# A helical minibinder against the catalytic subunit of YedYZ

## The starting design

The target was the molybdopterin-dependent catalytic subunit of the DMSO/TMAO reductase YedYZ from Actinomycetes. All structures and all effects of sequence changes were computed predictions, not measurements.

Target sequence: MKLNTSVTHRLSALGIAFAACVTLSGAAQAPAAANNAVAGATVASGRDVGERVTLLVDGAVNQPGQLSVADLARLPRQRVTVTFQSGSGSQTHTYTGPLLVDVLDKVQPRFDPAVKNDKLRHVVTATGSDGYRAAVAWGEIDADFEAKSVLVALTEDGRPAADGRPRLVVPGDLHGGRYVSGLVQLHLDAAGD

Starting design: MSIPERLAYEVFEELVRRGDPDVDVDELERIFAERNPEGTAREAIAFILYYWELADRYLEENA

The 63-residue binder rested mainly on its third helix. There, Ile45 lay against target Val69 and Ala70, Leu49 against Leu154 and Thr155, and Trp52 against Ala73, Arg77 and Leu154. Binder Tyr50 and Glu53 met the target loop running from Gly158 to Pro160. From helix 2, Val25 contacted target Ala73 and Arg74, while binder Thr40 and Ala41 sat near target Asp48.

Acidic binder residues formed salt bridges with target arginines: Glu5 with Arg159, Asp26 and Glu29 with Arg74, Asp56 with Arg77, and Glu60 with Arg79. Each mutant carried one edit and was compared with the current lead, which was initially this design.

## Contacts at target Arg74 and the Gly158 loop

The first mutant changed binder Glu29 to Leu, replacing one of the helix 2 partners of target Arg74. Predicted binding was essentially unchanged, and the edit was not kept. Leucine only grazed Arg74, and in a shifted pose binder Ala41 lost contact with target Arg52. This salt bridge appeared dispensable, perhaps because binder Asp26 also paired with Arg74.

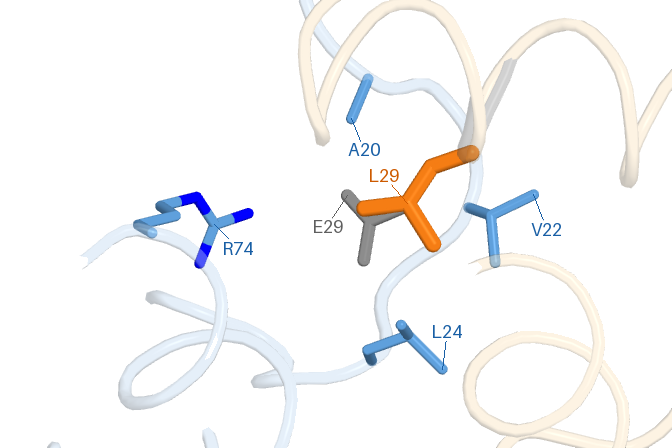
Glu29 to Leu near target Arg74, Ala20, Val22 and Leu24, with the old side chain in gray, the new one in orange and target residues in blue. These views use one predicted model apiece and draw its polar contacts as dashes; only those that persist from model to model count as bonds in the text.

Binder Glu53, which lay against target Gly158, was the site of the next edit, Glu53 to Gln. The predicted effect was negative. Glutamine kept the Gly158 contact and formed hydrogen bonds to target Thr96 and Thr155, but the binder moved, separating its Val25 from target Ala73 and its Ile45 from target Ala70. The new polar contacts may have come at the expense of this nonpolar packing.

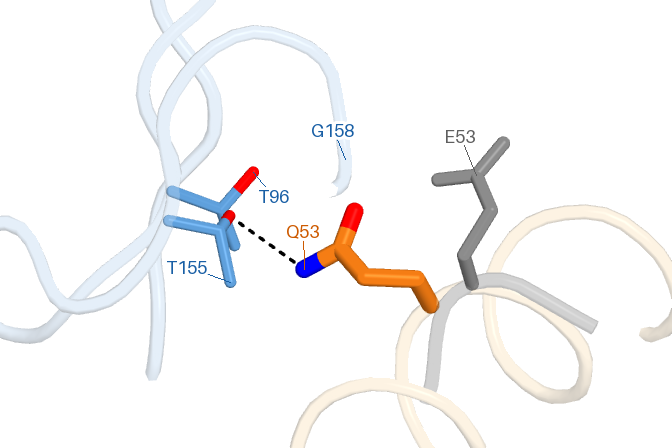
Glu53 to Gln, shown with target Thr96, Thr155 and Gly158.

Another mutant changed the same residue beside target Gly158, Glu53 to Asn. This gave a predicted gain, and the mutant became the current lead. Asparagine still rested on Gly158. As the pose adjusted, binder Trp52 reached target Thr96, while binder Ala41 left target Arg52. Glutamine had also removed the charge, so neutrality alone could not explain the gain. The shorter side chain probably fitted better against the loop.

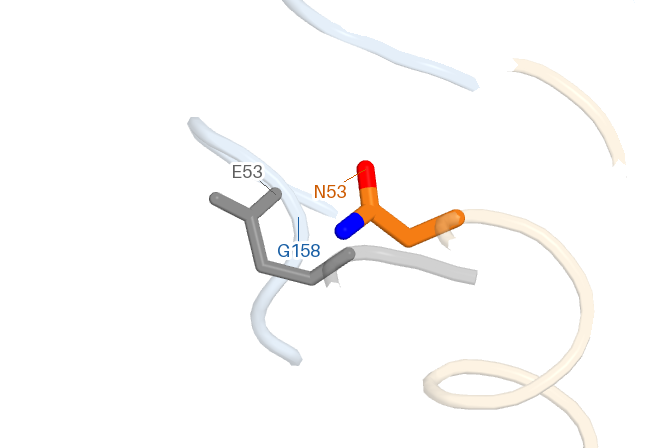
Glu53 to Asn beside target Gly158.

The edit Tyr50 to Trp replaced a binder residue that hydrogen-bonded to target Arg159 and lay against both Arg159 and Pro160. Predicted binding was weaker. Tryptophan preserved the packing but not the hydrogen bond, and the salt bridge from binder Glu5 to Arg159 also disappeared. The tyrosine hydroxyl may have helped hold the arginine where both binder residues could reach it.

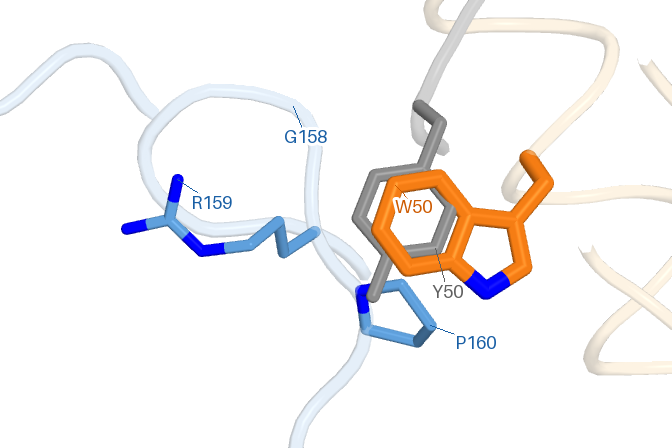
Tyr50 to Trp, shown with target Gly158, Arg159 and Pro160.

The edit Glu29 to Asp shortened the helix 2 acid that paired with target Arg74. It was predicted to diminish binding. Aspartate paired with target Arg47 instead, and the altered pose brought binder Arg57 close to target Arg79. Because leucine had given up the Arg74 bridge without a penalty, the likelier cause was this repositioning, which put two positive charges together.

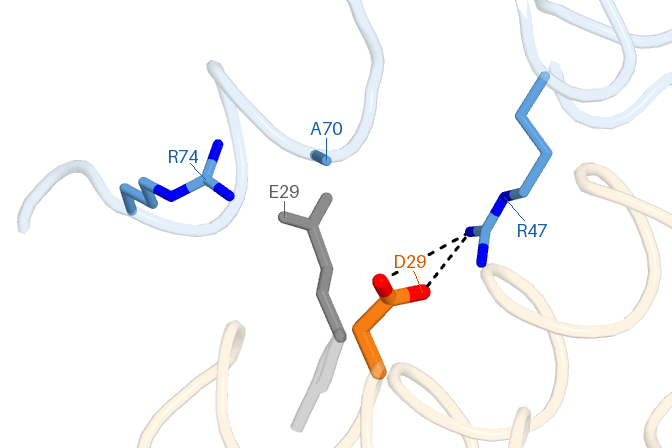
Glu29 to Asp, shown with target Arg47, Ala70 and Arg74.

## The surface around target Val69 and Leu154

In the middle of binder helix 3, the edit Leu49 to Trp enlarged the residue resting on target Leu154 and Thr155. The result was a large predicted loss. The mutant could not be placed reliably on the target, so its contacts were unknown. A plausible explanation was that the bulky indole did not fit the space occupied by leucine.

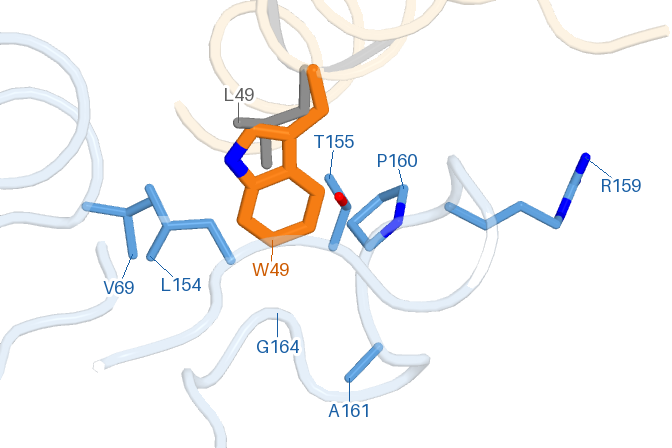
Leu49 to Trp, overlaid on the earlier design's pose, with target residues including Val69, Leu154, Thr155 and Pro160.

One helical turn away, Ile45 to Asp put a charge on a binder position that contacted target Val69 and Ala70. Predicted binding was stronger, and this mutant, which retained Asn53, became the current lead. Aspartate stayed against Val69 and formed a salt bridge with target Arg52. Binder Val25 gained contact with target Ala70 and binder Leu49 with target Val69, although binder Tyr50 no longer lay against target Arg159.

The position seemed to sit at the edge of the nonpolar patch, where a small acid could reach an arginine and let its neighbors settle closer. The new salt bridge did not appear in every later model, so it may have been only part of the explanation.

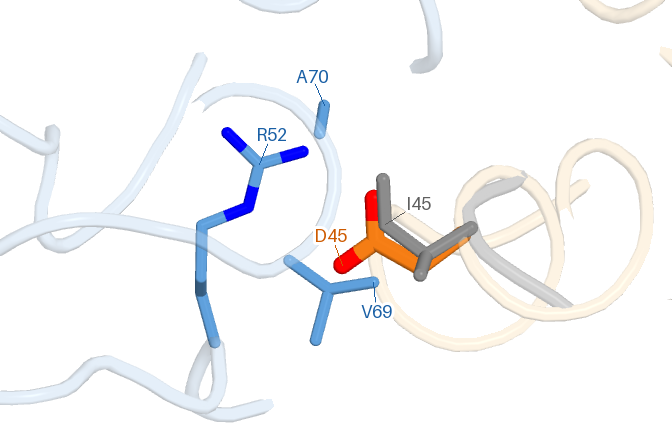
Ile45 to Asp, shown with target Arg52, Val69 and Ala70.

## Outlying positions on helices 2 and 3

The edit Arg30 to Glu reversed a charge on binder helix 2, at a residue with no consistent target contact. The predicted effect was neutral, and the current lead stood. Glutamate found no lasting partner either, suggesting that an added acid needed to reach a target arginine to be useful.

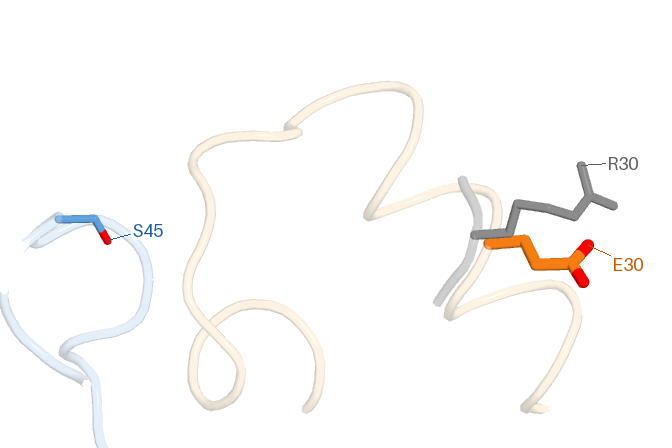
Arg30 to Glu, shown with target Ser45.

Near the binder's C-terminus, Glu61 to His altered another residue without a regular partner on the target. There was no clear predicted gain or loss, and the edit was dropped. The pose shifted, but histidine also stayed out of the interface, which probably explained the tolerance.

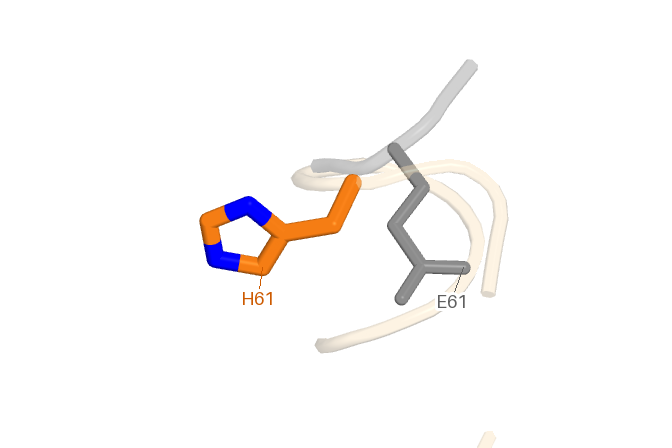
Glu61 to His, with no target residue close enough to be drawn.

## Helix 3 opposite target Ala73 and Arg77

Binder Asp56 formed a salt bridge with target Arg77, and the next mutant changed Asp56 to Ser. A predicted loss followed. Serine only brushed target Arg77 and Arg79. The shifted binder made new contacts elsewhere, including a salt bridge from its Glu29 to target Arg52 and a backbone hydrogen bond from its Arg42 to target Gly50. These apparently did not make up for removing an acid beside two arginines.

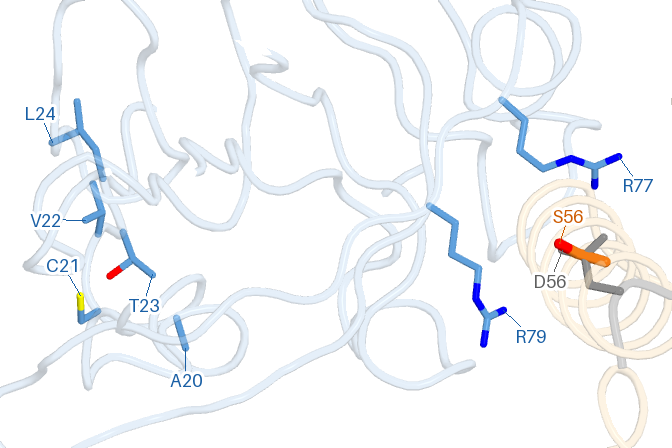
Asp56 to Ser, shown with target Arg77, Arg79 and residues Ala20 to Leu24.

The edit Trp52 to Gln replaced a large aromatic binder residue that, in the current lead, lay against target Arg77. It was predicted to boost binding greatly, and the mutant became the current lead, carrying Asp45 and Asn53 forward. Glutamine kept the Arg77 contact and added a hydrogen bond to the backbone of target Ala73. Binder Tyr50 also regained its packing against target Arg159. The slimmer, flexible amide probably satisfied a backbone group while allowing helix 3 to seat more closely.

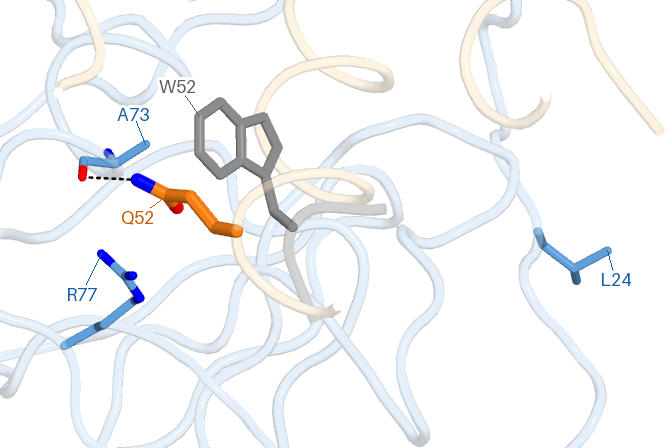
Trp52 to Gln, shown with target Leu24, Ala73 and Arg77.

## The junction of helices 2 and 3

Near the start of helix 3, the edit Arg42 to Ile replaced a well-connected binder residue. In the current lead, the arginine lay against target Glu51, Val53 and Asp163 and hydrogen-bonded to the backbone of Ala162. Predicted binding stayed about the same, so the edit was not adopted. Isoleucine retained only the Val53 contact, and the binder took up a different pose. The contacts did not explain why this carried no penalty.

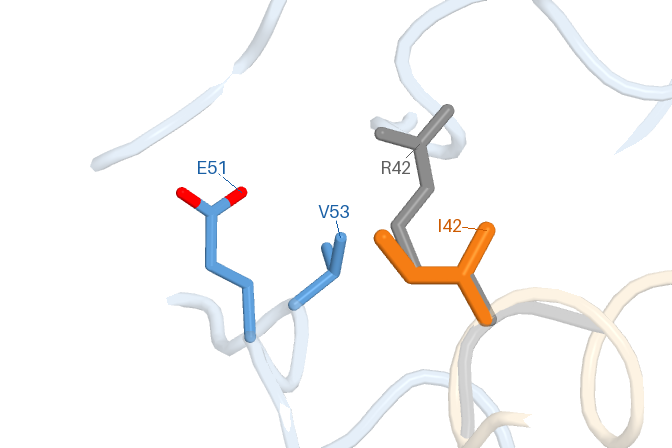
Arg42 to Ile, shown with target Glu51 and Val53.

On binder helix 2, Arg35 to Val removed a positive charge that had no stable contact with the target. The predicted effect was negligible, and the current lead was retained. Valine made only marginal contact with target Val22. Binder Glu29 and Asp45 both formed salt bridges with target Arg52 in the shifted pose, but these evidently brought no net benefit.

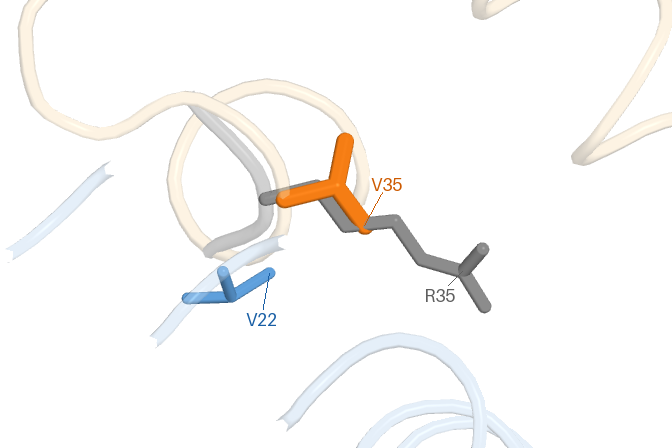
Arg35 to Val near target Val22.

## Helix 1 and the outer face of helix 2

The edit Glu5 to Arg reversed the charge of the binder residue paired with target Arg159. Predicted binding was far weaker, and no dependable pose emerged. Replacing an attraction with a repulsion probably disrupted the contacts around Arg159, which was also the partner of binder Tyr50.

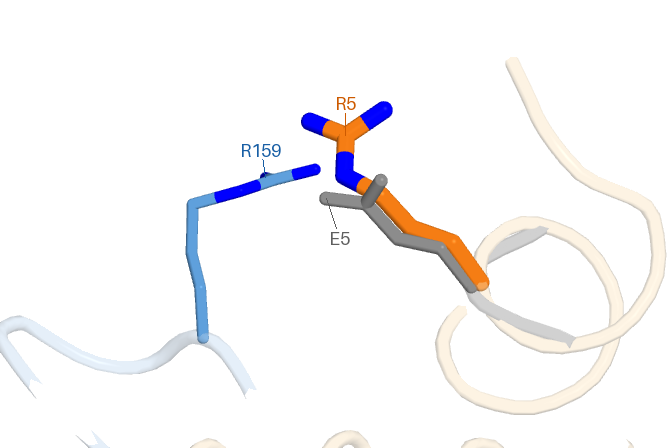
Glu5 to Arg, overlaid on the earlier design's pose, with target Arg159.

Two residues earlier, Ile3 to Glu introduced an acid at a binder position with no persistent target contact. This left predicted binding much as it was, and the edit was not kept. Glutamate did not engage the target, presumably because this position was poorly placed to reach it.

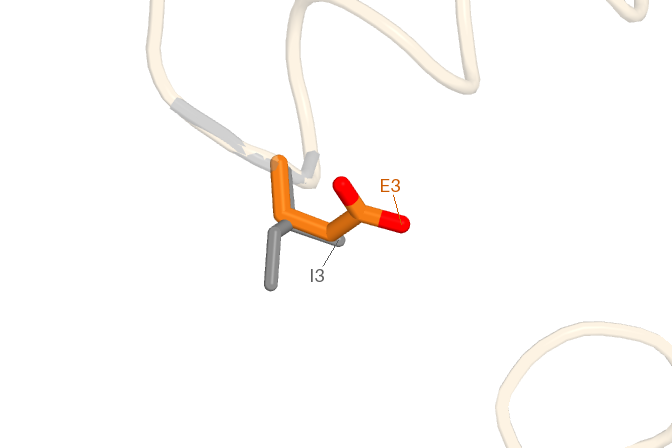
Ile3 to Glu, with no target residue near enough to be shown.

The edit Arg30 to Glu was then repeated on the lead containing Gln52, in which binder Arg30 still lacked a regular partner. Again the predicted effect was neutral, and the lead did not change. Glutamate made no lasting contact, consistent with a position outside the interface.

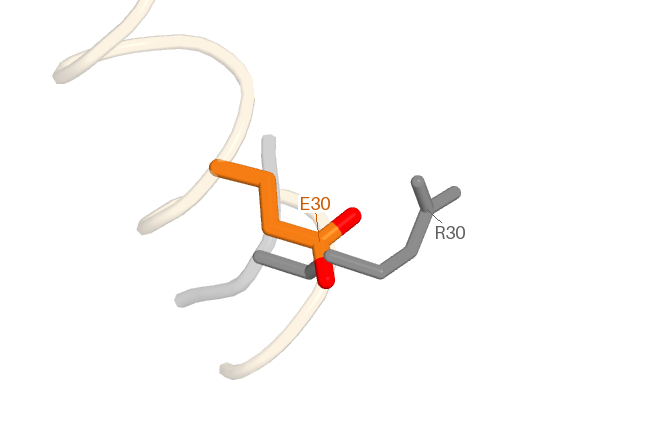
Arg30 to Glu in the Gln52 background, with no target residue close enough to be drawn.

## The resulting interface

The best design overall combined Ile45 to Asp, Trp52 to Gln and Glu53 to Asn, all on helix 3. Its predicted binding was far stronger than that of the starting design, and its interface was modelled with confidence.

Final design: MSIPERLAYEVFEELVRRGDPDVDVDELERIFAERNPEGTAREADAFILYYQNLADRYLEENA

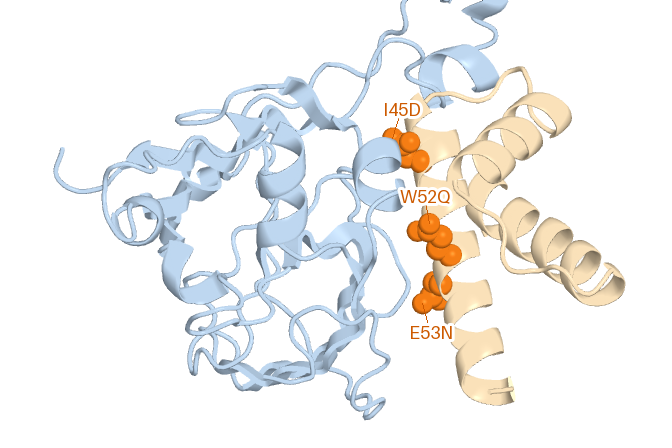
The final complex, with the target in pale blue, the binder in pale orange and the side chains that differ from the start as orange spheres.

The predictions favored a binder that laid one helix across target Val69, Leu154 and Thr155 and placed acids opposite the surrounding arginines. Binder Leu49 supplied a medium-sized nonpolar center, flanked by a small acid at position 45, glutamine at 52 to reach the target Ala73 backbone, and a short amide at 53 against target Gly158. Binder Glu5 and Tyr50 together engaged target Arg159, and binder Asp56 paired with target Arg77. Binder Val25, Asp26 and Glu60 also contacted the target but were not tested, while Glu29 and Arg42 each tolerated a nonpolar replacement.

The predictions disfavored tryptophan at binder positions 49, 50 and 52, glutamine at 53, aspartate at 29, serine at 56 and, strongly, a positive charge at 5. Edits to residues outside the interface offered no predicted benefit.